The target is a DUF1292 domain-containing protein from Paenibacillus.

Target sequence: MKIDIGAAGLRHDPEEGYVGNVRFRVEGHPQEYEITLFSKKGKEWEYGLHFAAESGSEERIDEVEAFLEEDDVAFDALIQAALDAENKG

Starting binder: SRRRSFKELEEEGIEEYKKMSKEEVLEILEEMAKDPGKSPVVDIVKIALAYAEEIGVKSRSELAKMLATRKGRREIIEAVIEELKENQ

Backbone model:
């Protein structure tokens, strides 16, 4: 599964922690996805996966979630995109 | 990177919060609702996931979209409060 990372953002607040958002496409999928990333200190991440705009196939988004759960390279790329976006605003 | 999906966070939230009395959970939720920006977002997300079924949210992806914004997090906290009060 090949992902193409688009728009990204990350906010950090001493009380809330980190909240990131990264939009991406999956090769062969019609929908754009968004991952929302949460962390207290930026070392361990919790995430939710949703459609960026229009809802699509629940079967396909479940496949993407399973892939992100297992593939460290893809997940770390999403984290890094959010981190890079913090520095740029 | 070390990570947890909403599925894992939901399981933790159910185990943690469903053992508490309704009154204890309501105190936590009402404190969060006063100013959601003063609570760790992960804690808000976890308790919201634990009560998603009670407030009628059936899709994890729909819930994730609602939890992505501070406005959505506040709306979900308030919905859980209302649900718990109606069942007292």
């Amino acid at each position: 599964m090949k992902i193409d990372i688009g728009a990204a953002g990350l906010r950090h607040d001493p009380e809330e922690g980190y909240v990131g958002n990264v939009r991406f496409r999956v090769e062969g999928h019609p929908q754009e996805y968004e991952i929302t990333l949460f962390s207290k200190k930026g070392k361990e991440w919790e995430y939710g996966l949703h459609f960026a705009a229009e809802s699509g196939s629940e079967e396909r988004i479940d496949e993407v979630e399973a892939f992100l759960e297992e593939d460290d390279v893809a997940f770390d790329a999403l984290i890094q995109a959010a981190l890079d976006a913090e520095n740029k605003g | 990177s070390r990570r947890r999906s909403f599925k894992e966070l939901e399981e933790e939230g159910i185990e943690e919060y469903k053992k508490m009395s309704k009154e204890e959970v309501l105190e936590i939720l009402e404190e969060m609702a006063k100013d959601p920006g003063k609570s760790p977002v992960v804690d808000i997300v976890k308790i919201a996931l634990a009560y998603a079924e009670e407030i009628g949210v059936k899709s994890r992806s729909e819930l994730a979209k609602m939890l992505a914004t501070r406005k959505g997090r506040r709306e979900i906290i308030e919905a859980v409060i209302e649900e718990l009060k109606e069942n007292q």

All structures and binding effects described here are predicted by computation, not measured.

## Step 1: R2F

R2F is computed to be neutral, so the starting design remains the incumbent, the best design so far. In the binder's N-terminal loop, Arg2 forms a salt bridge with target Glu44 and a backbone hydrogen bond with target Trp45. Phenylalanine still rests against Glu44 but makes neither bond, which suggests that both are dispensable.

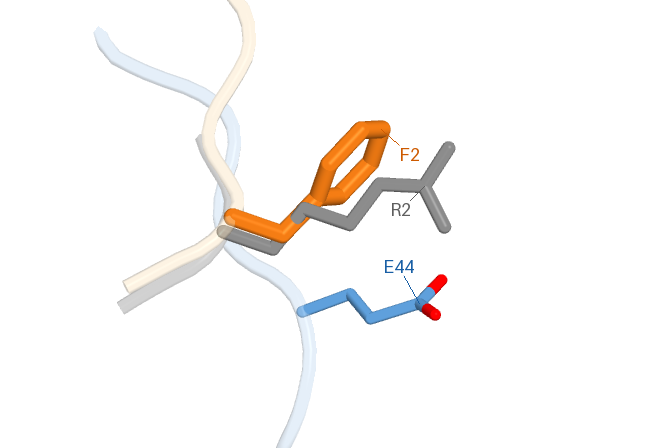
R2F beside target Glu44, with the old side chain in gray, the new one in orange and the target in blue. Only one of the repeated predictions is pictured each time, with dashes for its possible hydrogen bonds; the discussion ignores those that don't recur across predictions.

## Step 2: E8K + P40R + V45N

Together, these mutations are computed to be strongly unfavorable. Lys8 removes a like-charge pairing with target Glu69, and Arg40 finds no lasting partner. In binder helix 3, Asn45 largely gives up valine's contact with target Phe38. A polar amide is a poor match for an aromatic face and may explain the loss, although its effect is not isolated.

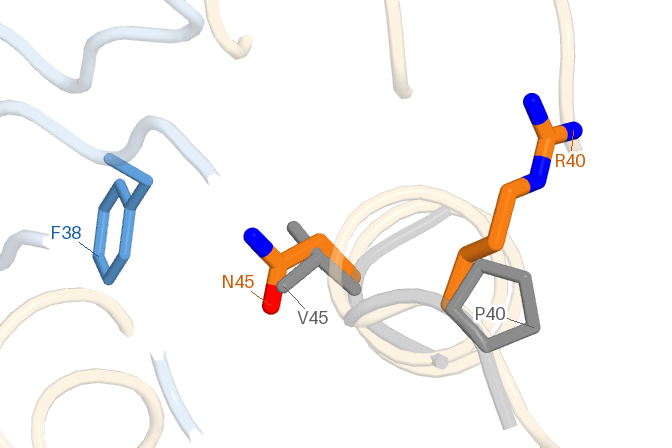
P40R and V45N with target Phe38, the old binder superimposed on the new pose.

## Step 3: R3E + F6R + V41M

The computed effect of R3E + F6R + V41M is strongly unfavorable. The variant cannot be placed reliably, so only the old contacts offer clues. Binder Arg3 pairs with target Asp72, which glutamate would probably repel. Binder Phe6 and Val41 both lie against target Phe38, where a charged or longer side chain may fit badly.

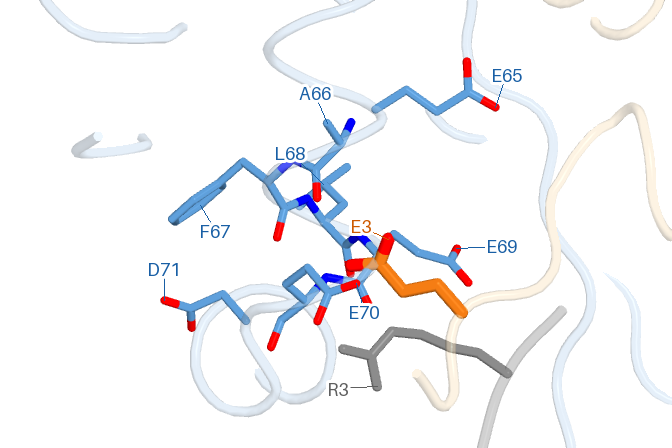
R3E near target Leu68, Glu69 and Asp71, the variant superimposed on the earlier design's pose.

## Step 4: G13A + A64M

This pair is computed to make little difference and is not kept. Position 13, in binder helix 1, has no stable target contact. In helix 4, Met64 stays against target His50 and trades target Gly48 for Thr36, while binder Ser61 and Lys65 lose their contacts. Gains and losses may roughly cancel.

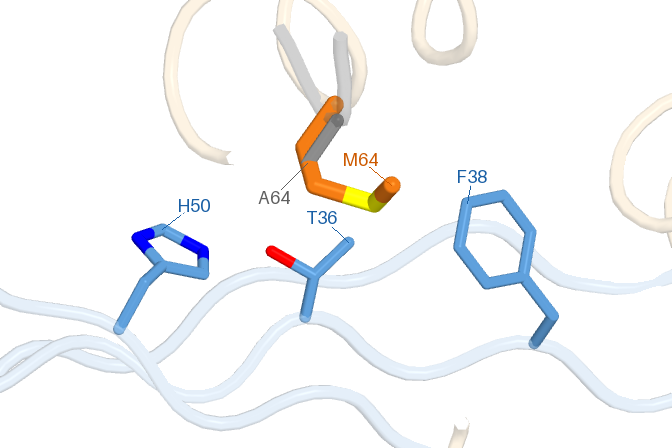
A64M among target Thr36, Phe38 and His50, the old binder superimposed on the new pose.

## Step 5: R2K

R2K is computed to be on a par with the incumbent, which stays. Lysine preserves the backbone bond to target Trp45 and still touches target Glu44, but without the salt bridge. As with phenylalanine, that ion pair appears to contribute little.

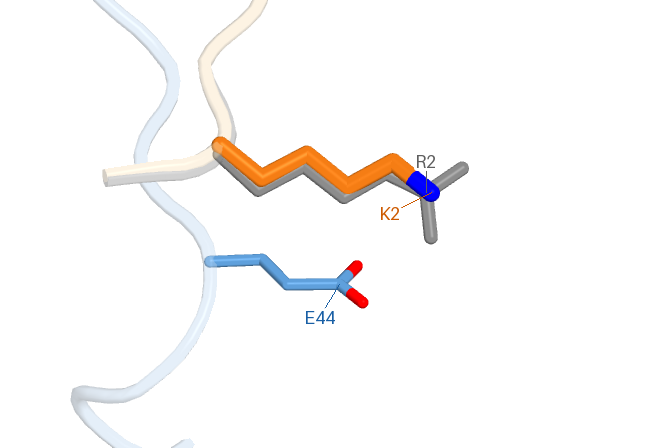
R2K beside target Glu44.

## Step 6: S1H + R3N

S1H + R3N is computed to be unfavorable. His1 abandons serine's contacts with target Phe75 and Asp76 and leans on target Glu44. On the binder's short strand, Asn3 still meets target Tyr47 and Phe75, but loses the salt bridge to target Asp72 and hydrogen bonds to the target backbone at Leu68 and Glu69. These probably need arginine's reach and charge, though either mutation could cause the decline.

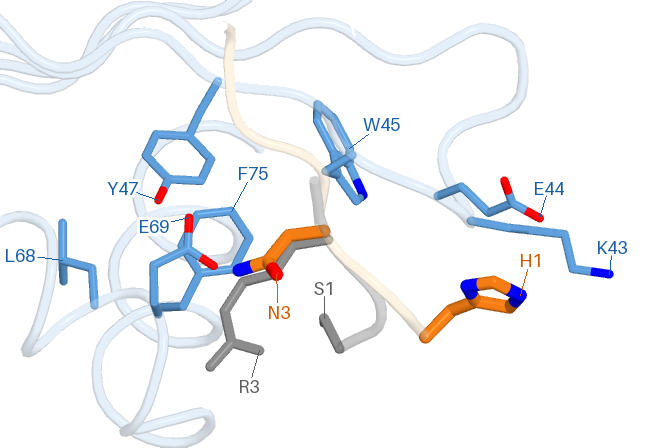
S1H and R3N with target Glu44, Tyr47, Leu68, Glu69 and Phe75.

## Step 7: E31K + R70Y

E31K + R70Y is computed to be favorable, and the variant becomes the incumbent. Position 31, in binder helix 2, has no lasting target contact, and Tyr70, in helix 5, gives up arginine's salt bridge with target Glu16. The contacts do not explain the gain. Lys31 might suit the acidic target at long range, but the two mutations cannot be separated.

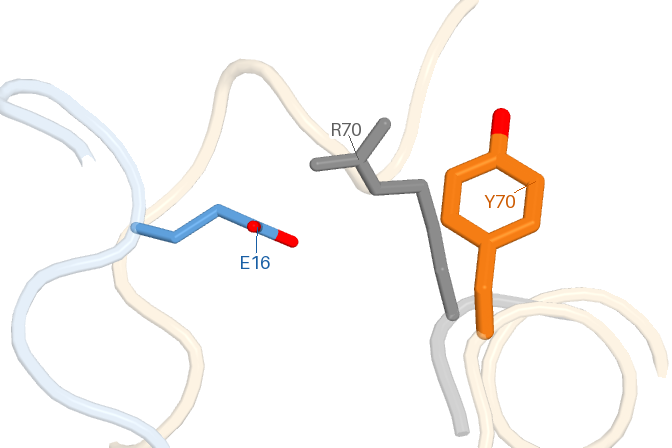
R70Y near target Glu16.

## Step 8: M20K

The mutation M20K is computed to be unfavorable. Neither side chain at this binder loop position engages the target, so the interface offers no explanation. Methionine may help support the binder's own fold.

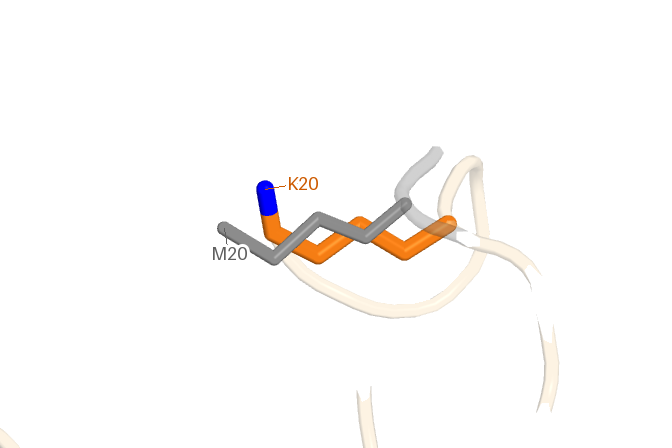
M20K, with no target residue close enough to draw.

## Step 9: R3Y + K7R + A68I

This combination is computed to be highly unfavorable. Tyr3 settles among target Trp45, Tyr47, Phe75 and Ile79 and hydrogen-bonds to target Asp76, but forfeits arginine's salt bridge and its bonds to the target backbone. Arg7 and Ile68 only graze the target. As in step 6, packing may be a poor substitute for the polar contacts of Arg3, although the other mutations could share the blame.

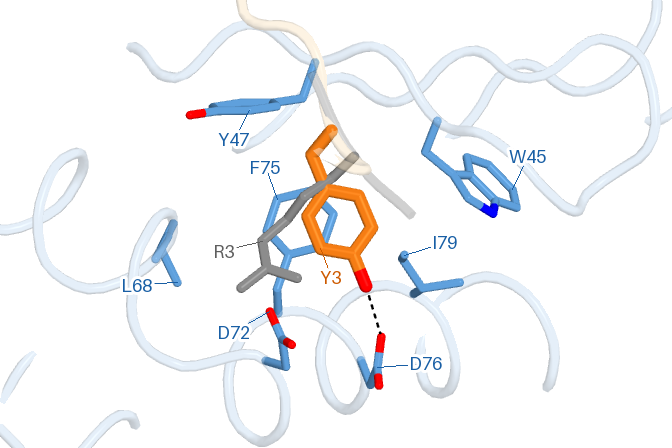
R3Y among target Trp45, Tyr47, Asp72, Phe75, Asp76 and Ile79.

## Step 10: S39V

S39V is computed to be unfavorable. Both side chains sit in a binder loop at the fringe of target Glu15 and Glu16. Elsewhere, binder Arg60 loses a salt bridge with target Glu65. The local contacts reveal no cause, but a small polar residue plausibly suits this acidic edge better.

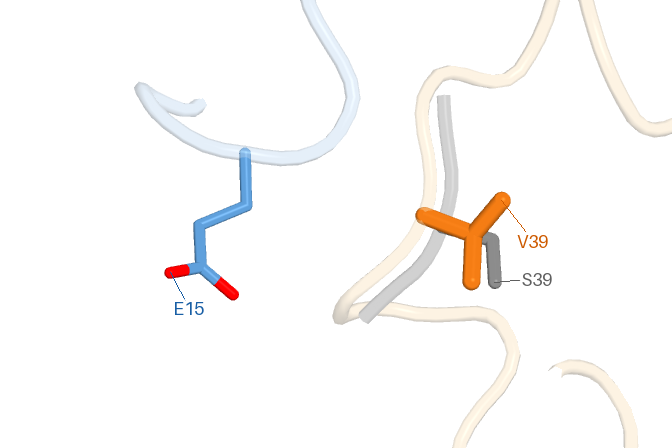
S39V near target Glu15.

## Step 11: A68H

For A68H, the computed effect is unfavorable. In binder helix 4, histidine keeps alanine's contact with target Thr36 and adds target Asn21. Along the same helix, however, Ser61 loses its hydrogen bond to target Glu58 and Ala64 leaves target Gly48. The larger side chain may push the helix out of place.

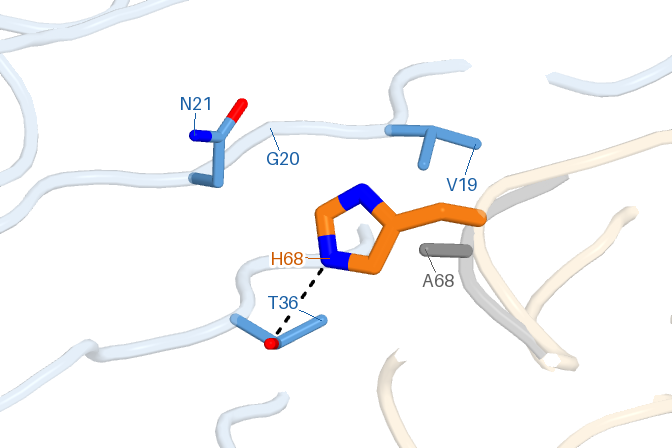
A68H with target Val19, Asn21 and Thr36, the old binder superimposed on the new pose.

## Step 12: V41A

V41A is computed to be favorable and is carried forward. In binder helix 3, alanine retains the backbone hydrogen bond to target Glu16 and the contact with target Phe38, while shedding valine's packing against target Glu16 and Val19. Binder Val42 and Arg73 now reach Phe38 too, so the smaller residue may let its surroundings settle closer to that ring.

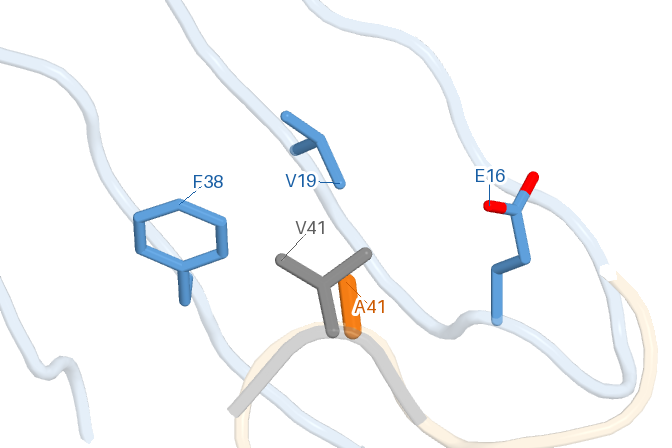
V41A with target Glu16, Val19 and Phe38.

## Step 13: A41V + D43S + Y70R

Against the new incumbent, these mutations are computed to be strongly unfavorable. Val41 and Arg70 recover their original contacts, while Ser43, in binder helix 3, loses aspartate's salt bridge with target Lys40. Binder Pro40 and Val42 also part from that lysine. Undoing step 12 probably accounts for some of the cost, and releasing Lys40 may add to it.

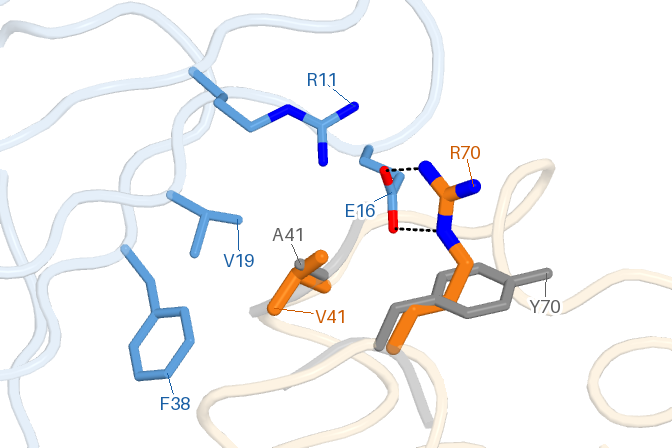
A41V and Y70R with target Arg11, Glu16, Val19 and Phe38.

## Step 14: A41V + E78K + E86K

A41V + E78K + E86K is computed to be unfavorable. The new lysines, in binder helix 5, find no stable partners on the target. Val41 again presses against target Glu16 and Val19, and binder Arg73 leaves target Phe38. The return of valine could be explanation enough.

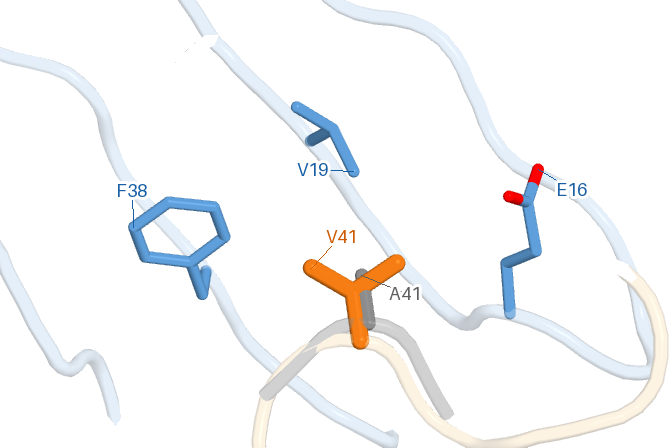
A41V with target Glu16, Val19 and Phe38.

## Step 15: A41V + Y70R + E78K

This set is also computed to be unfavorable. Val41 resumes its old packing, Arg70 regains its salt bridge with target Glu16, and Lys78 stays clear of the interface. Step 13 shares both reversions yet suffers more, which points to the value of binder Asp43, although E78K also distinguishes the two variants.

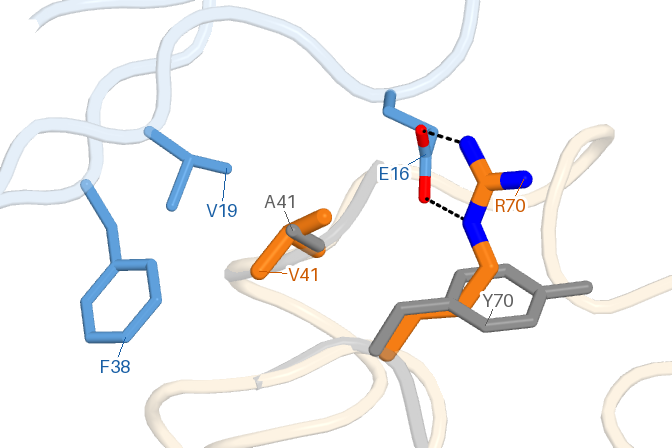
A41V and Y70R with target Glu16, Val19 and Phe38.

## Step 16: G37M + L67I

The pair G37M + L67I is computed to be very unfavorable. Met37 only brushes target Glu15 and Glu16. Ile67 gains contact with target Phe38, but its helix 4 neighbors Ser61, Lys65 and Ala68 lose contacts with target Glu58, Ala53 and Thr36, respectively. A shifted helix or the loss of a flexible loop glycine could be responsible.

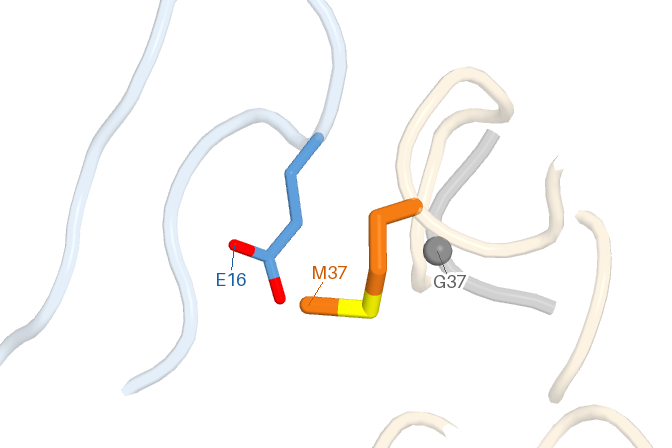
G37M near target Glu16.

## Step 17: P36V + V45I + A68T

These mutations are computed to be strongly unfavorable. Val36 loses proline's faint contact with target Glu16, and Ile45 stays against target Phe38. Thr68 moves from target Thr36 and His50 to Val19, and binder Ser61 again lets go of target Glu58. This echoes the other enlargements of Ala68, though the cause is not isolated.

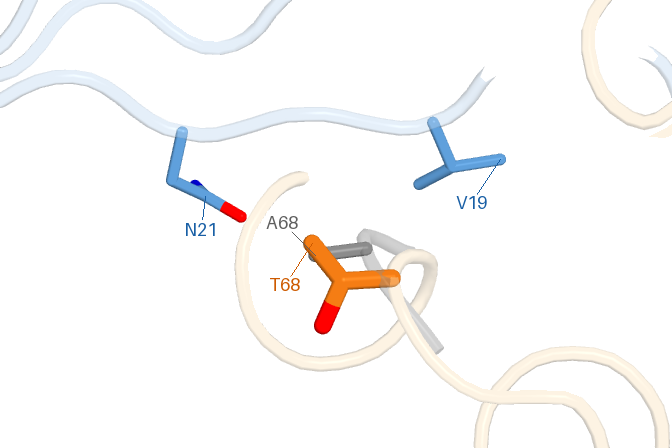
A68T with target Val19 and Asn21, the old binder superimposed on the new pose.

## Step 18: S39Y

S39Y is computed to be unfavorable. Tyrosine engages target Glu15 and Glu16 no better than serine, while binder Ser61 and Ala64 lose contacts with target Glu58 and Gly48. Taken with S39V, this suggests that the loop position tolerates larger, more hydrophobic residues poorly.

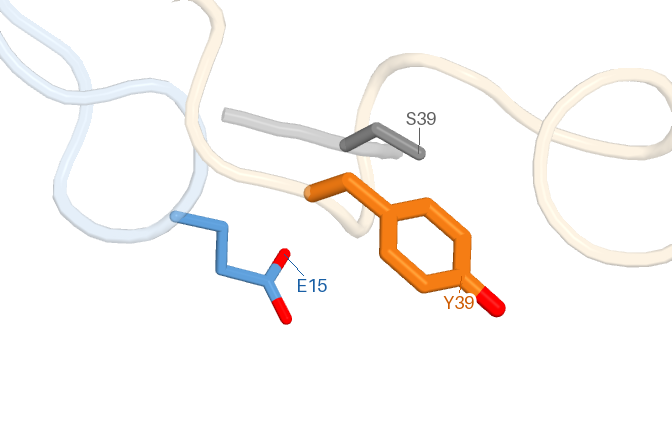
S39Y near target Glu15.

## Step 19: G13A + E83L + E86K

G13A + E83L + E86K is computed to be favorable, and all three mutations are kept. None makes a lasting target contact. Ala13 may stabilize binder helix 1, and removing two glutamates from helix 5 may ease repulsion from the acidic target. Elsewhere, binder Arg3, Ser5 and Glu8 gain packing against target Trp45, Glu65 and Glu69, respectively. No single mutation can be credited.

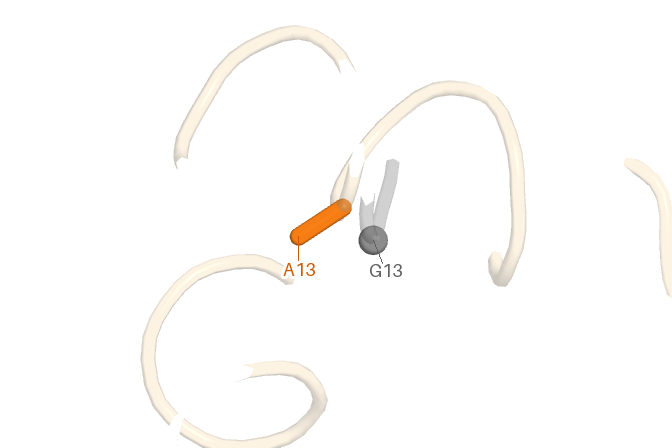
G13A, with no target residue close enough to draw.

## The resulting design

The best design carries G13A + E31K + V41A + R70Y + E83L + E86K. It is computed to be far more favorable than the start, and its interface is predicted with confidence.

Final binder: SRRRSFKELEEEAIEEYKKMSKEEVLEILEKMAKDPGKSPAVDIVKIALAYAEEIGVKSRSELAKMLATYKGRREIIEAVIELLKKNQ

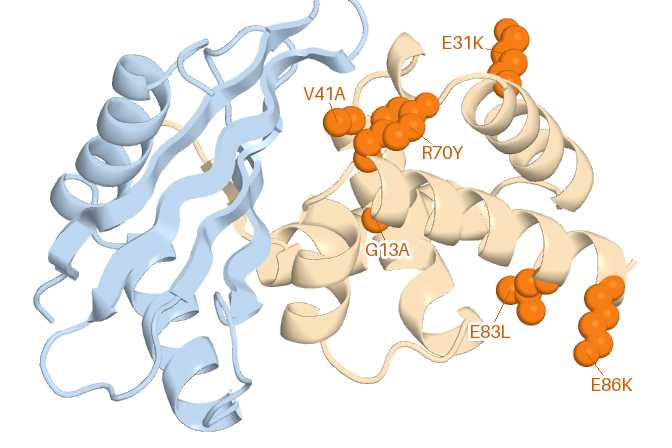
The final complex, with the target in pale blue, the binder in pale orange and side chains that differ from the start as orange spheres.

The predictions favor a binder whose N-terminal backbone pairs with target Trp45 and Tyr47, with arginine at position 3 to lie against the target's aromatic rings and reach its Asp72. Position 2 is more tolerant. Target Phe38 is best covered by the binder's nonpolar Phe6, Ala41, Val42 and Val45, with alanine preferred to valine at 41, while binder Asp43 pairs with target Lys40. Small residues at binder positions 39 and 68 are favored, and helix 4 lies along target Thr36 and His50 with its Ser61 bonded to target Glu58. Fewer acidic residues away from the interface may also help.

The predictions argue against added bulk at binder positions 39, 41 and 68, and against lysine in place of Met20. Less directly, since the evidence comes from combined mutations, they disfavor replacing Arg3 or Asp43 and putting polar side chains at positions 6 and 45, which face target Phe38.